# Mutational analysis of a nanobody against an XdhC family protein

The starting design is a 118-residue nanobody (VHH), modelled against a helical stretch and a neighbouring strand of an XdhC family protein from a Chloroflexota bacterium. All structures and effects on binding described here are computed estimates, not measurements.

Target sequence: MNATSIYNEIQSSLKKGERIAIATVVKTVGAAPCGVGTKMVVRADGTTYGSFSGPNIDGRVAHEALQAIQEGRTYVTHFHMDADQGEAVGSCGATLEVFIEILRPEPRLILARPPPG

Starting design: EVQLVESGGGLVQPGGSLRLSCTASGMFSSIIYMGWYRQAPGNQRELAATIGGTGVTFYADSVKGRFTISRDKNTVYLQMNSLKPEDTAVYYCHLRARISRYYASDYWGQGTQVTVSS

Folding the sequences together gives this model.
């Protein structure tokens, strides 16, 4: 996956008027399956582009990002990885710090504000 | 301490039905999502179905139309209809819970065996 491909997926989704999440690994502790800067795009229908190189971790991140899309919340969270969660043996005790960012279609021009309460 | 208590597994013939349940208890702020993963011998644990705190559901392609996930407060249910031998697995309840403003954790049940066999 290269930066051009992920930008194309982001733009395609935004042009369809969809809210999406971008999950980015911002820190790793231990023997993680992927490096800092690895990204995954998560769409509102739960489909993804990109991978953190683990089917269990990919699913966990995607489903949390799906909830974040519904809530409209950008935040950082942590995922602990170990063998009893179906992760690869080499991931024993690894932790990923993941930034989940919500991107919205371009805002429409706002000509008025709600009346003050 | 957060605890997950599962029930409802068992042996059933092909075409049969089972209903799994799982109740979460303990100290957490909110449910991000609950769901069911399954693991057949020799395979990786895989997602079967999830339901989020917002009510959004997701199903693996292999179970769509046959499994229905639902939630009542801290209890999640998985209704499994039209069961097939390939559904044979240990089914694990999963909770992704918000503990504090910026911290979430994952909790897993002990697993319940579902066996679909003539």

Numbering is sequential along each chain and follows no antibody scheme. In the binder's CDR1, I32 lies against target E64 and Q67, while Y33 rests on target H63 and E64 and hydrogen-bonds to the backbone of target R60. CDR2 meets target H63, Q67 and Q70. In CDR3, R96, R98 and D106 form salt bridges with target E64, E71 and R60, respectively. Framework residues Q44, R45, L47 and W108 also touch the target. Each variant is made from the best binder so far, called the current lead, and compared with it.

1. When A104N is put into the binder, predicted affinity for the target rises sharply. The CDR3 alanine only grazes target T77 and H78, whereas asparagine hydrogen-bonds to target E64. Framework Q44 and R45 also gain contacts with target A88 and Q85, respectively. A small polar side chain may suit these polar surroundings better than a methyl group. A104N is carried forward.

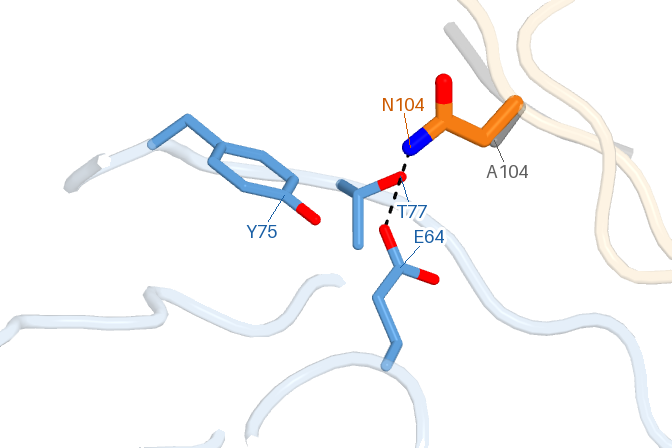
A104N near target E64, Y75 and T77, with the old side chain in gray, the new one in orange and target residues in blue. In every panel, a dashed line is a polar contact in that particular model; some don't hold up in repeat predictions, and the text doesn't count them.

2. The S29R, I32P, R101E variant is predicted to bind the target far worse. In the lead, I32 lies against target E64 and Q67, while S29 in CDR1 and R101 in CDR3 make no lasting contact. The variant cannot be placed reliably on the target, and this comparison does not single out a cause. The lead is unchanged.

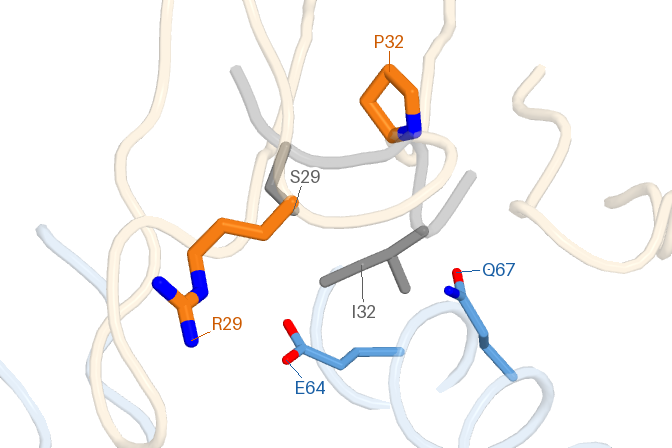
I32P and S29R, shown with target E64 and Q67.

3. The I32P, F58L variant's modelled grip on the target is tighter than before. Proline gives up most of the isoleucine's packing and only brushes target Q67. In CDR2, leucine keeps the phenylalanine's contacts with target G46 and H63 and adds target A62 and L66, suggesting a better fit to this largely nonpolar patch. Binder Y33 also gains a hydrogen bond to target E64. Neither mutation can be credited alone, and both are carried forward.

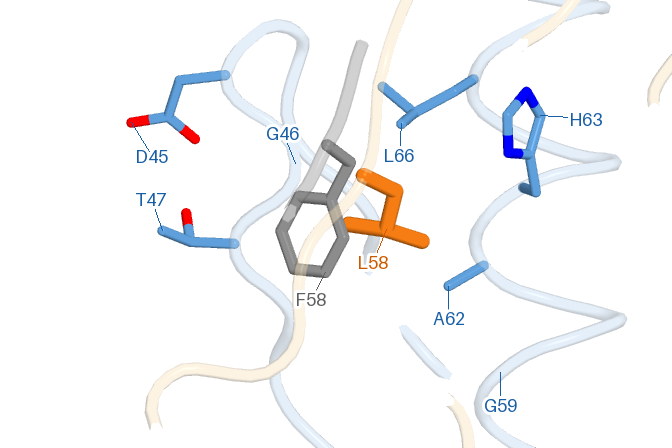
F58L among target G46, A62, H63 and L66.

4. Carrying G52L, the binder is expected to bind far worse than the current lead. The CDR2 glycine hydrogen-bonds through its backbone to target H63. Leucine instead rests on target L66 and Q67, and the framework loses contacts with target P55, N56 and R60. The added bulk may shift the whole binder, at a cost that new contacts do not repay. G52 is retained.

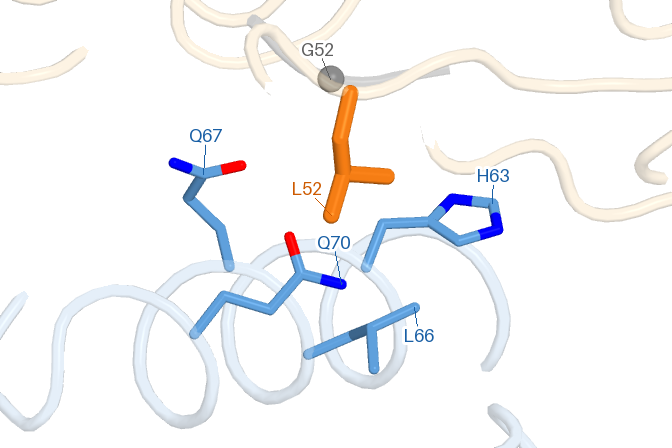
G52L beside target H63, L66, Q67 and Q70.

5. When T50N, L58Q and Y103F are introduced together, predicted affinity falls steeply. In the lead, T50 of CDR2 hydrogen-bonds to target H63, L58 covers the nonpolar patch, and Y103 of CDR3 touches target H78. No dependable binding position emerges for the variant. Polar glutamine may suit the patch poorly, or asparagine may disturb the bond to target H63, but these effects are not separated. All three are dropped.

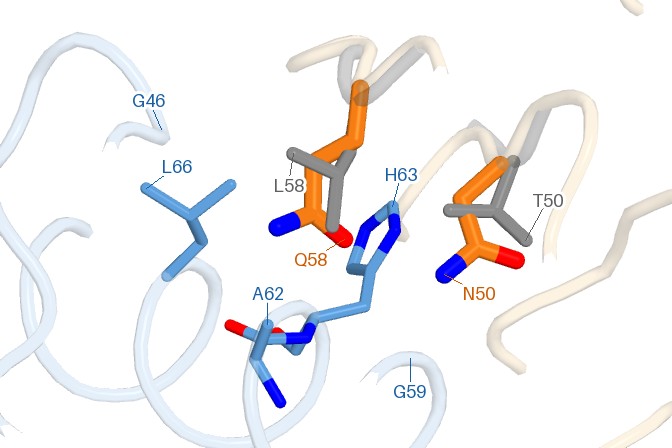
L58Q and T50N near target A62, H63 and L66, with the variant laid onto the earlier design's pose.

6. The Y33W variant probably binds far worse, according to the prediction. Tyrosine lies on target H63 and E64 and hydrogen-bonds to both E64 and the backbone of target R60. With tryptophan, the binder's placement becomes uncertain. The larger ring lacks a hydroxyl and presumably cannot reproduce this combination of packing and polar bonds. Y33 stays.

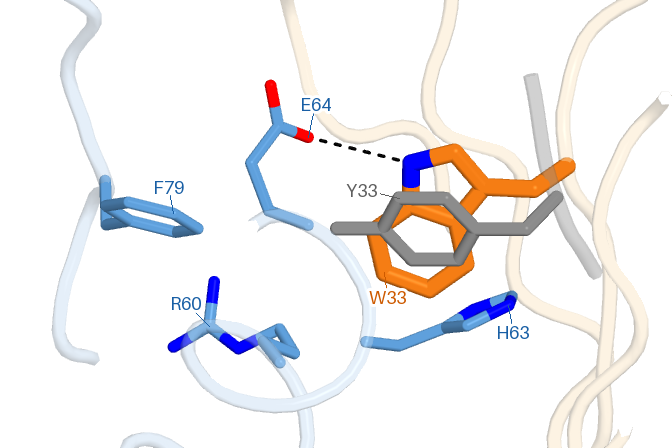
Y33W with target R60, H63, E64 and F79.

7. The T54K, V56T, Y103Q variant's computed grip is about as tight as before. In CDR2, lysine loses the threonine's faint contacts with target Q67 and Q70, and position 56 keeps target L66 but loses Q70. Binder Q103 no longer touches target H78, while Y33 gains packing against target Q67. The lost contacts appear dispensable or compensated, and the lead is unchanged.

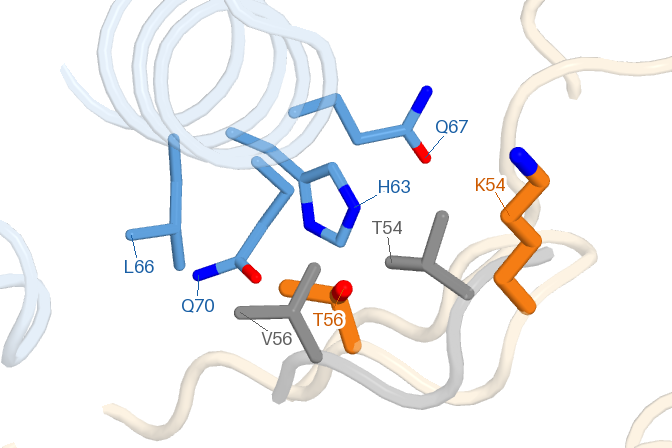
V56T and T54K near target L66, Q67 and Q70.

8. Carrying G53S, R101E and Y103E, the binder is predicted to bind better than the current lead. In CDR2, serine hydrogen-bonds to target Q67, which glycine scarcely reaches, and binder P32 settles against the same residue. Neither CDR3 glutamate makes a lasting contact. The serine offers the most direct explanation, although the altered charge could also contribute. All three mutations are carried forward.

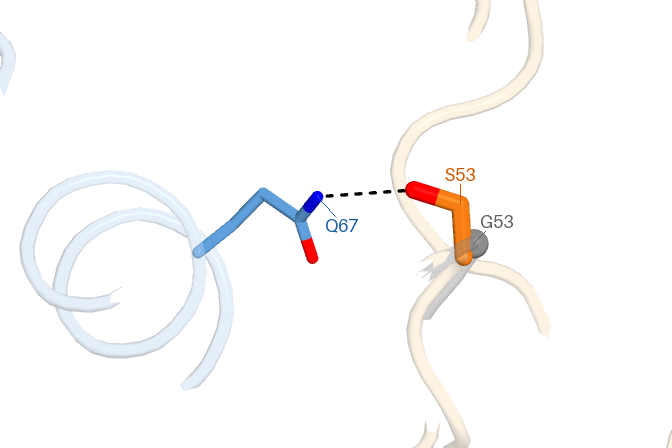
G53S beside target Q67.

9. When R98Q is put into the binder, predicted affinity holds. In the current lead, this CDR3 arginine sits near target R73, another positive charge. Glutamine removes that pairing but makes no steady contact of its own, so any repulsion seems to cost little. The lead keeps R98.

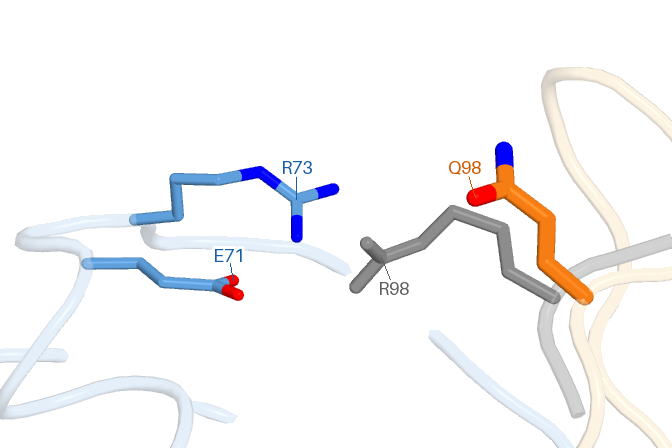
R98Q near target E71 and R73.

10. The N104S variant is expected to bind about equally well. In the current lead, N104 only grazes target E64 and T77, and serine touches target T77 and H78 just as lightly. The hydrogen bond seen in variant 1 thus appears unnecessary in this setting. N104 is retained.

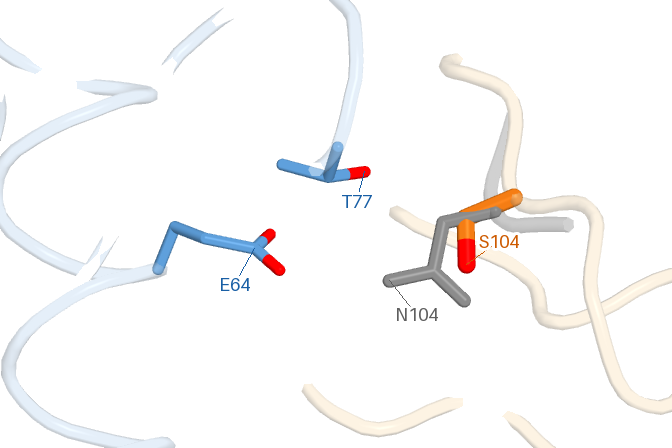
N104S near target E64 and T77.

11. The T54V, N104D variant's modelled grip is no tighter or looser than before. Valine, similar in shape to threonine, preserves the packing against target Q70. Aspartate brings a negative charge close to target E64, with no evident net penalty. Both positions seem tolerant, though opposing effects could cancel. Neither mutation is adopted.

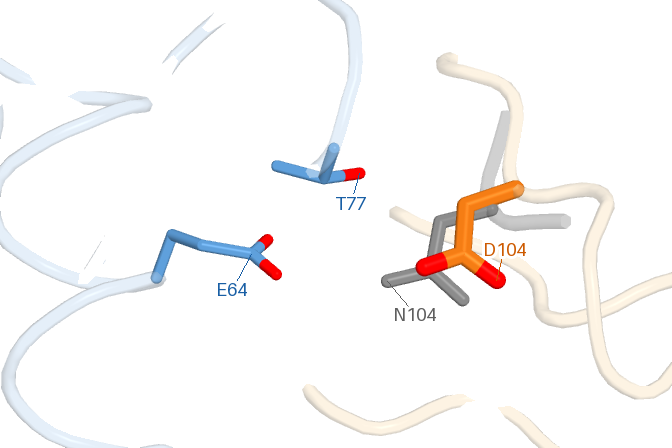
N104D near target E64 and T77.

12. Carrying Y33E, the binder is computed to bind far worse than the current lead. Glutamate still touches target H63, but it loses the tyrosine's hydrogen bonds and sits beside the like charge of target E64. Framework Y37 also loses its hold on target G59. Loss of the ring and charge repulsion probably both contribute. Y33 stays.

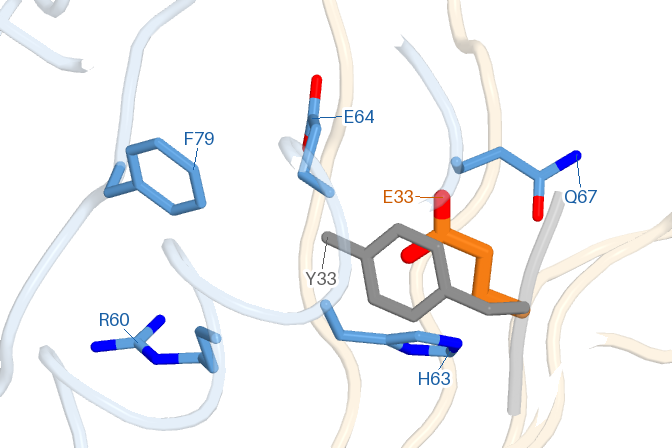
Y33E among target R60, H63, E64 and Q67.

13. When T54S and V56W are introduced, predicted affinity drops sharply. Both original residues rest on target Q70. Serine hardly reaches it, while tryptophan spreads over target H63, L66, Q67 and Q70 and hydrogen-bonds to Q67. However, binder Y33 and Y37 lose hydrogen bonds to the target backbone at R60 and G59, respectively. The large ring may gain its local contacts by displacing the rest of the binder. Both mutations are dropped.

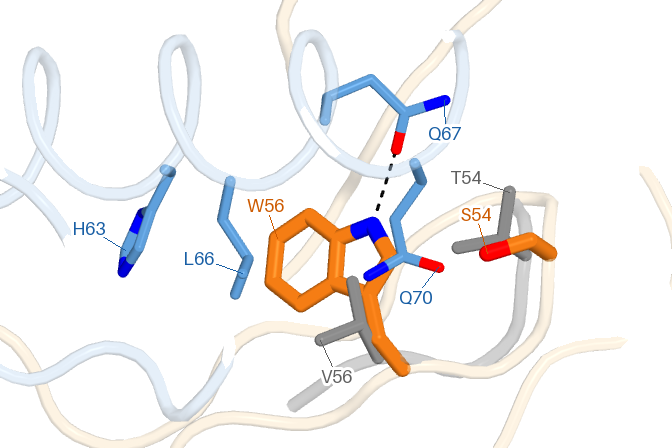
V56W and T54S with target H63, L66, Q67 and Q70.

14. The R96T variant is predicted to bind far worse. This CDR3 arginine links the target's helix and strand, forming a salt bridge with target E64, hydrogen-bonding to target T77 and the H78 backbone, and lying against target F79. Threonine is probably too short to span these residues and has no charge, and the variant finds no reliable placement. R96 is retained.

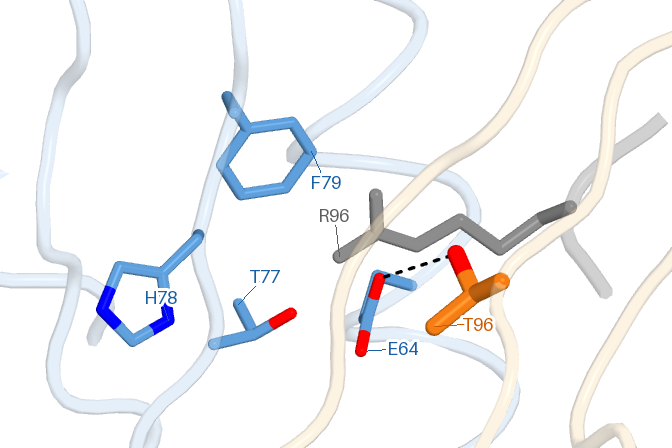
R96T with target E64, T77, H78 and F79.

15. The S53R variant's computed grip is looser than before. Arginine trades the serine's hydrogen bond to target Q67 for a salt bridge with target E71. Binder P32 and T54 lose their packing against target Q67 and Q70, respectively. A salt bridge on a long, flexible side chain apparently does not replace that close fit. S53 stays.

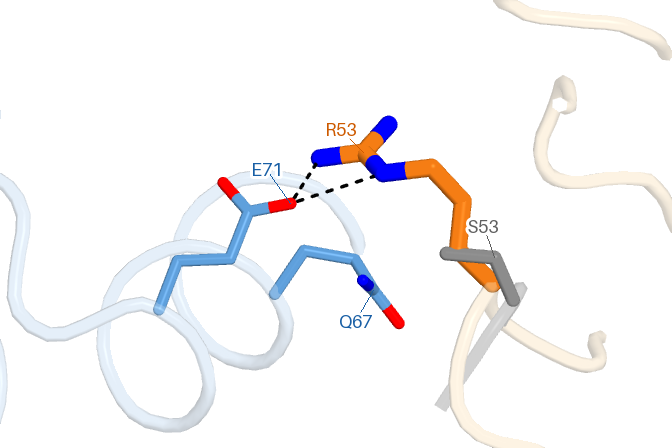
S53R near target Q67 and E71.

16. Carrying G52N, T54V and V56T, the binder is expected to bind worse than the current lead. Asparagine hydrogen-bonds to target Q67 and Q70 in place of the glycine's backbone bond to target H63. Binder T56 also bonds to target Q70, while V54 loses contact. Binder S53 and Y37 lose their bonds to target Q67 and G59, respectively. As in variant 4, a side chain at position 52 may be disruptive, though it is not isolated here. The lead is unchanged.

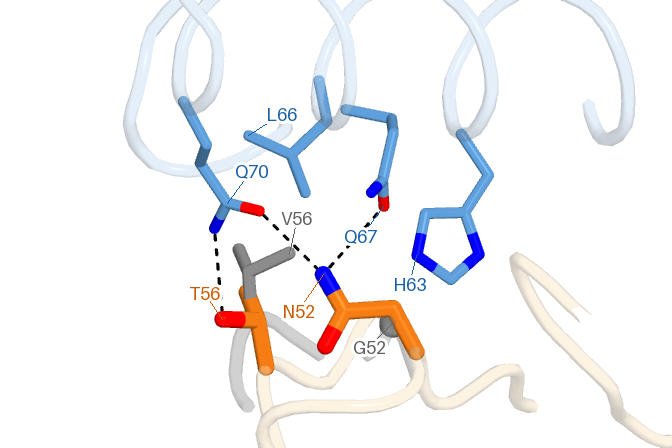
V56T and G52N with target H63, L66, Q67 and Q70.

17. When S53G is put into the binder, predicted affinity falls. Glycine still hydrogen-bonds to target Q67, now through its backbone, but binder P32 no longer lies against that residue. This reversal isolates one mutation from variant 8 and supports a contribution from the serine itself, perhaps through a better fit around target Q67. S53 is retained.

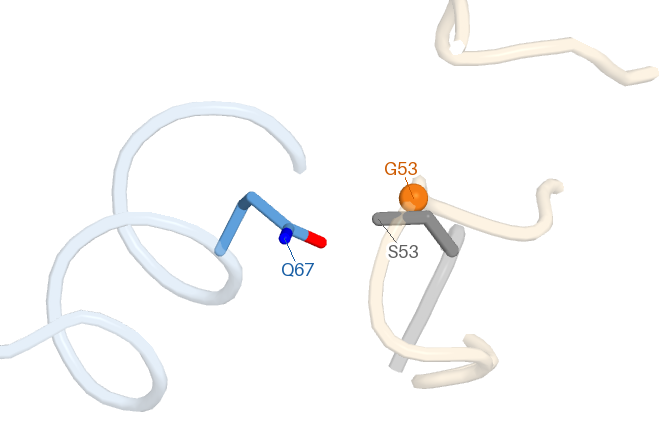
S53G beside target Q67.

18. The Y33F, I51P, E101Y variant binds far worse in the prediction. Its position on the target is unresolved. Phenylalanine lacks the hydroxyl available to Y33 for bonding to target R60 and E64. Binder I51 only brushes target H63, but proline could distort the CDR2 backbone, and E101 has no steady contact to lose. The cause cannot be assigned to one mutation, and none is kept.

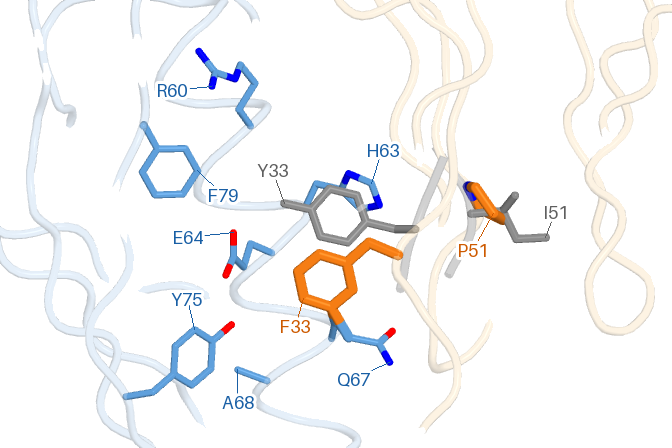
Y33F and I51P with target R60, H63, E64 and Q67.

19. The G52E, L58W variant's predicted grip is much looser than before. In the lead, G52 bonds to target H63, and L58 fits against target G46, A62, H63 and L66. Both replacements add considerable bulk, so crowding is plausible, but the variant yields no trustworthy complex in which to check it. The lead is unchanged.

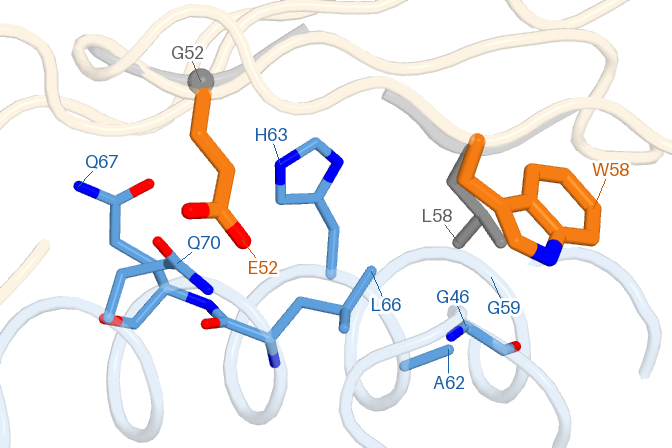
L58W and G52E near target G46, A62, H63, L66 and Q67, with the variant laid onto the earlier design's pose.

The best design overall is variant 8, which differs from the start by I32P, G53S, F58L, R101E, Y103E and A104N. It is predicted to bind far better than the starting design, and its interface is modelled with confidence.

Final design: EVQLVESGGGLVQPGGSLRLSCTASGMFSSIPYMGWYRQAPGNQRELAATIGSTGVTLYADSVKGRFTISRDKNTVYLQMNSLKPEDTAVYYCHLRARISEYENSDYWGQGTQVTVSS

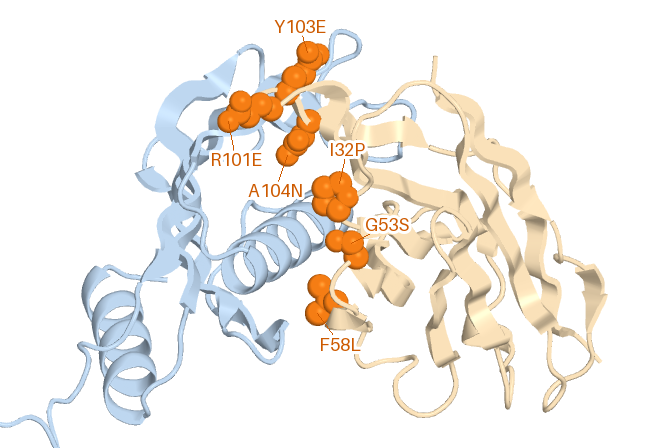
The whole final complex, with the target in pale blue, the binder in pale orange and the side chains that differ from the start as orange spheres.

The predictions favor a binder that sits close against the target's helical stretch from P55 to Q70. The clearest anchors are binder Y33, which combines ring packing with hydrogen bonds, and R96, whose long, positive side chain joins target E64 to the neighbouring strand. In CDR2 they favor glycine at 52 beside target H63 and serine at 53 for target Q67. Threonine at 50 and leucine at 58 also appear suitable, although both are changed only alongside other mutations. At binder position 104, asparagine is favored over alanine, and other small polar residues serve about as well in the final design. Binder D106 pairs with target R60, and framework Y37, Q44 to L47 and W108 extend the interface, but none of these is tested.

Binder positions 54, 98, 101 and 103 appear more permissive. The predictions argue against replacing Y33 or R96, adding a side chain at 52 or placing arginine at 53, and, less directly, against tryptophan at 56 or 58. Extra local contacts are not expected to help when they cost the binder its hydrogen bonds to the target backbone at N56, G59 or R60.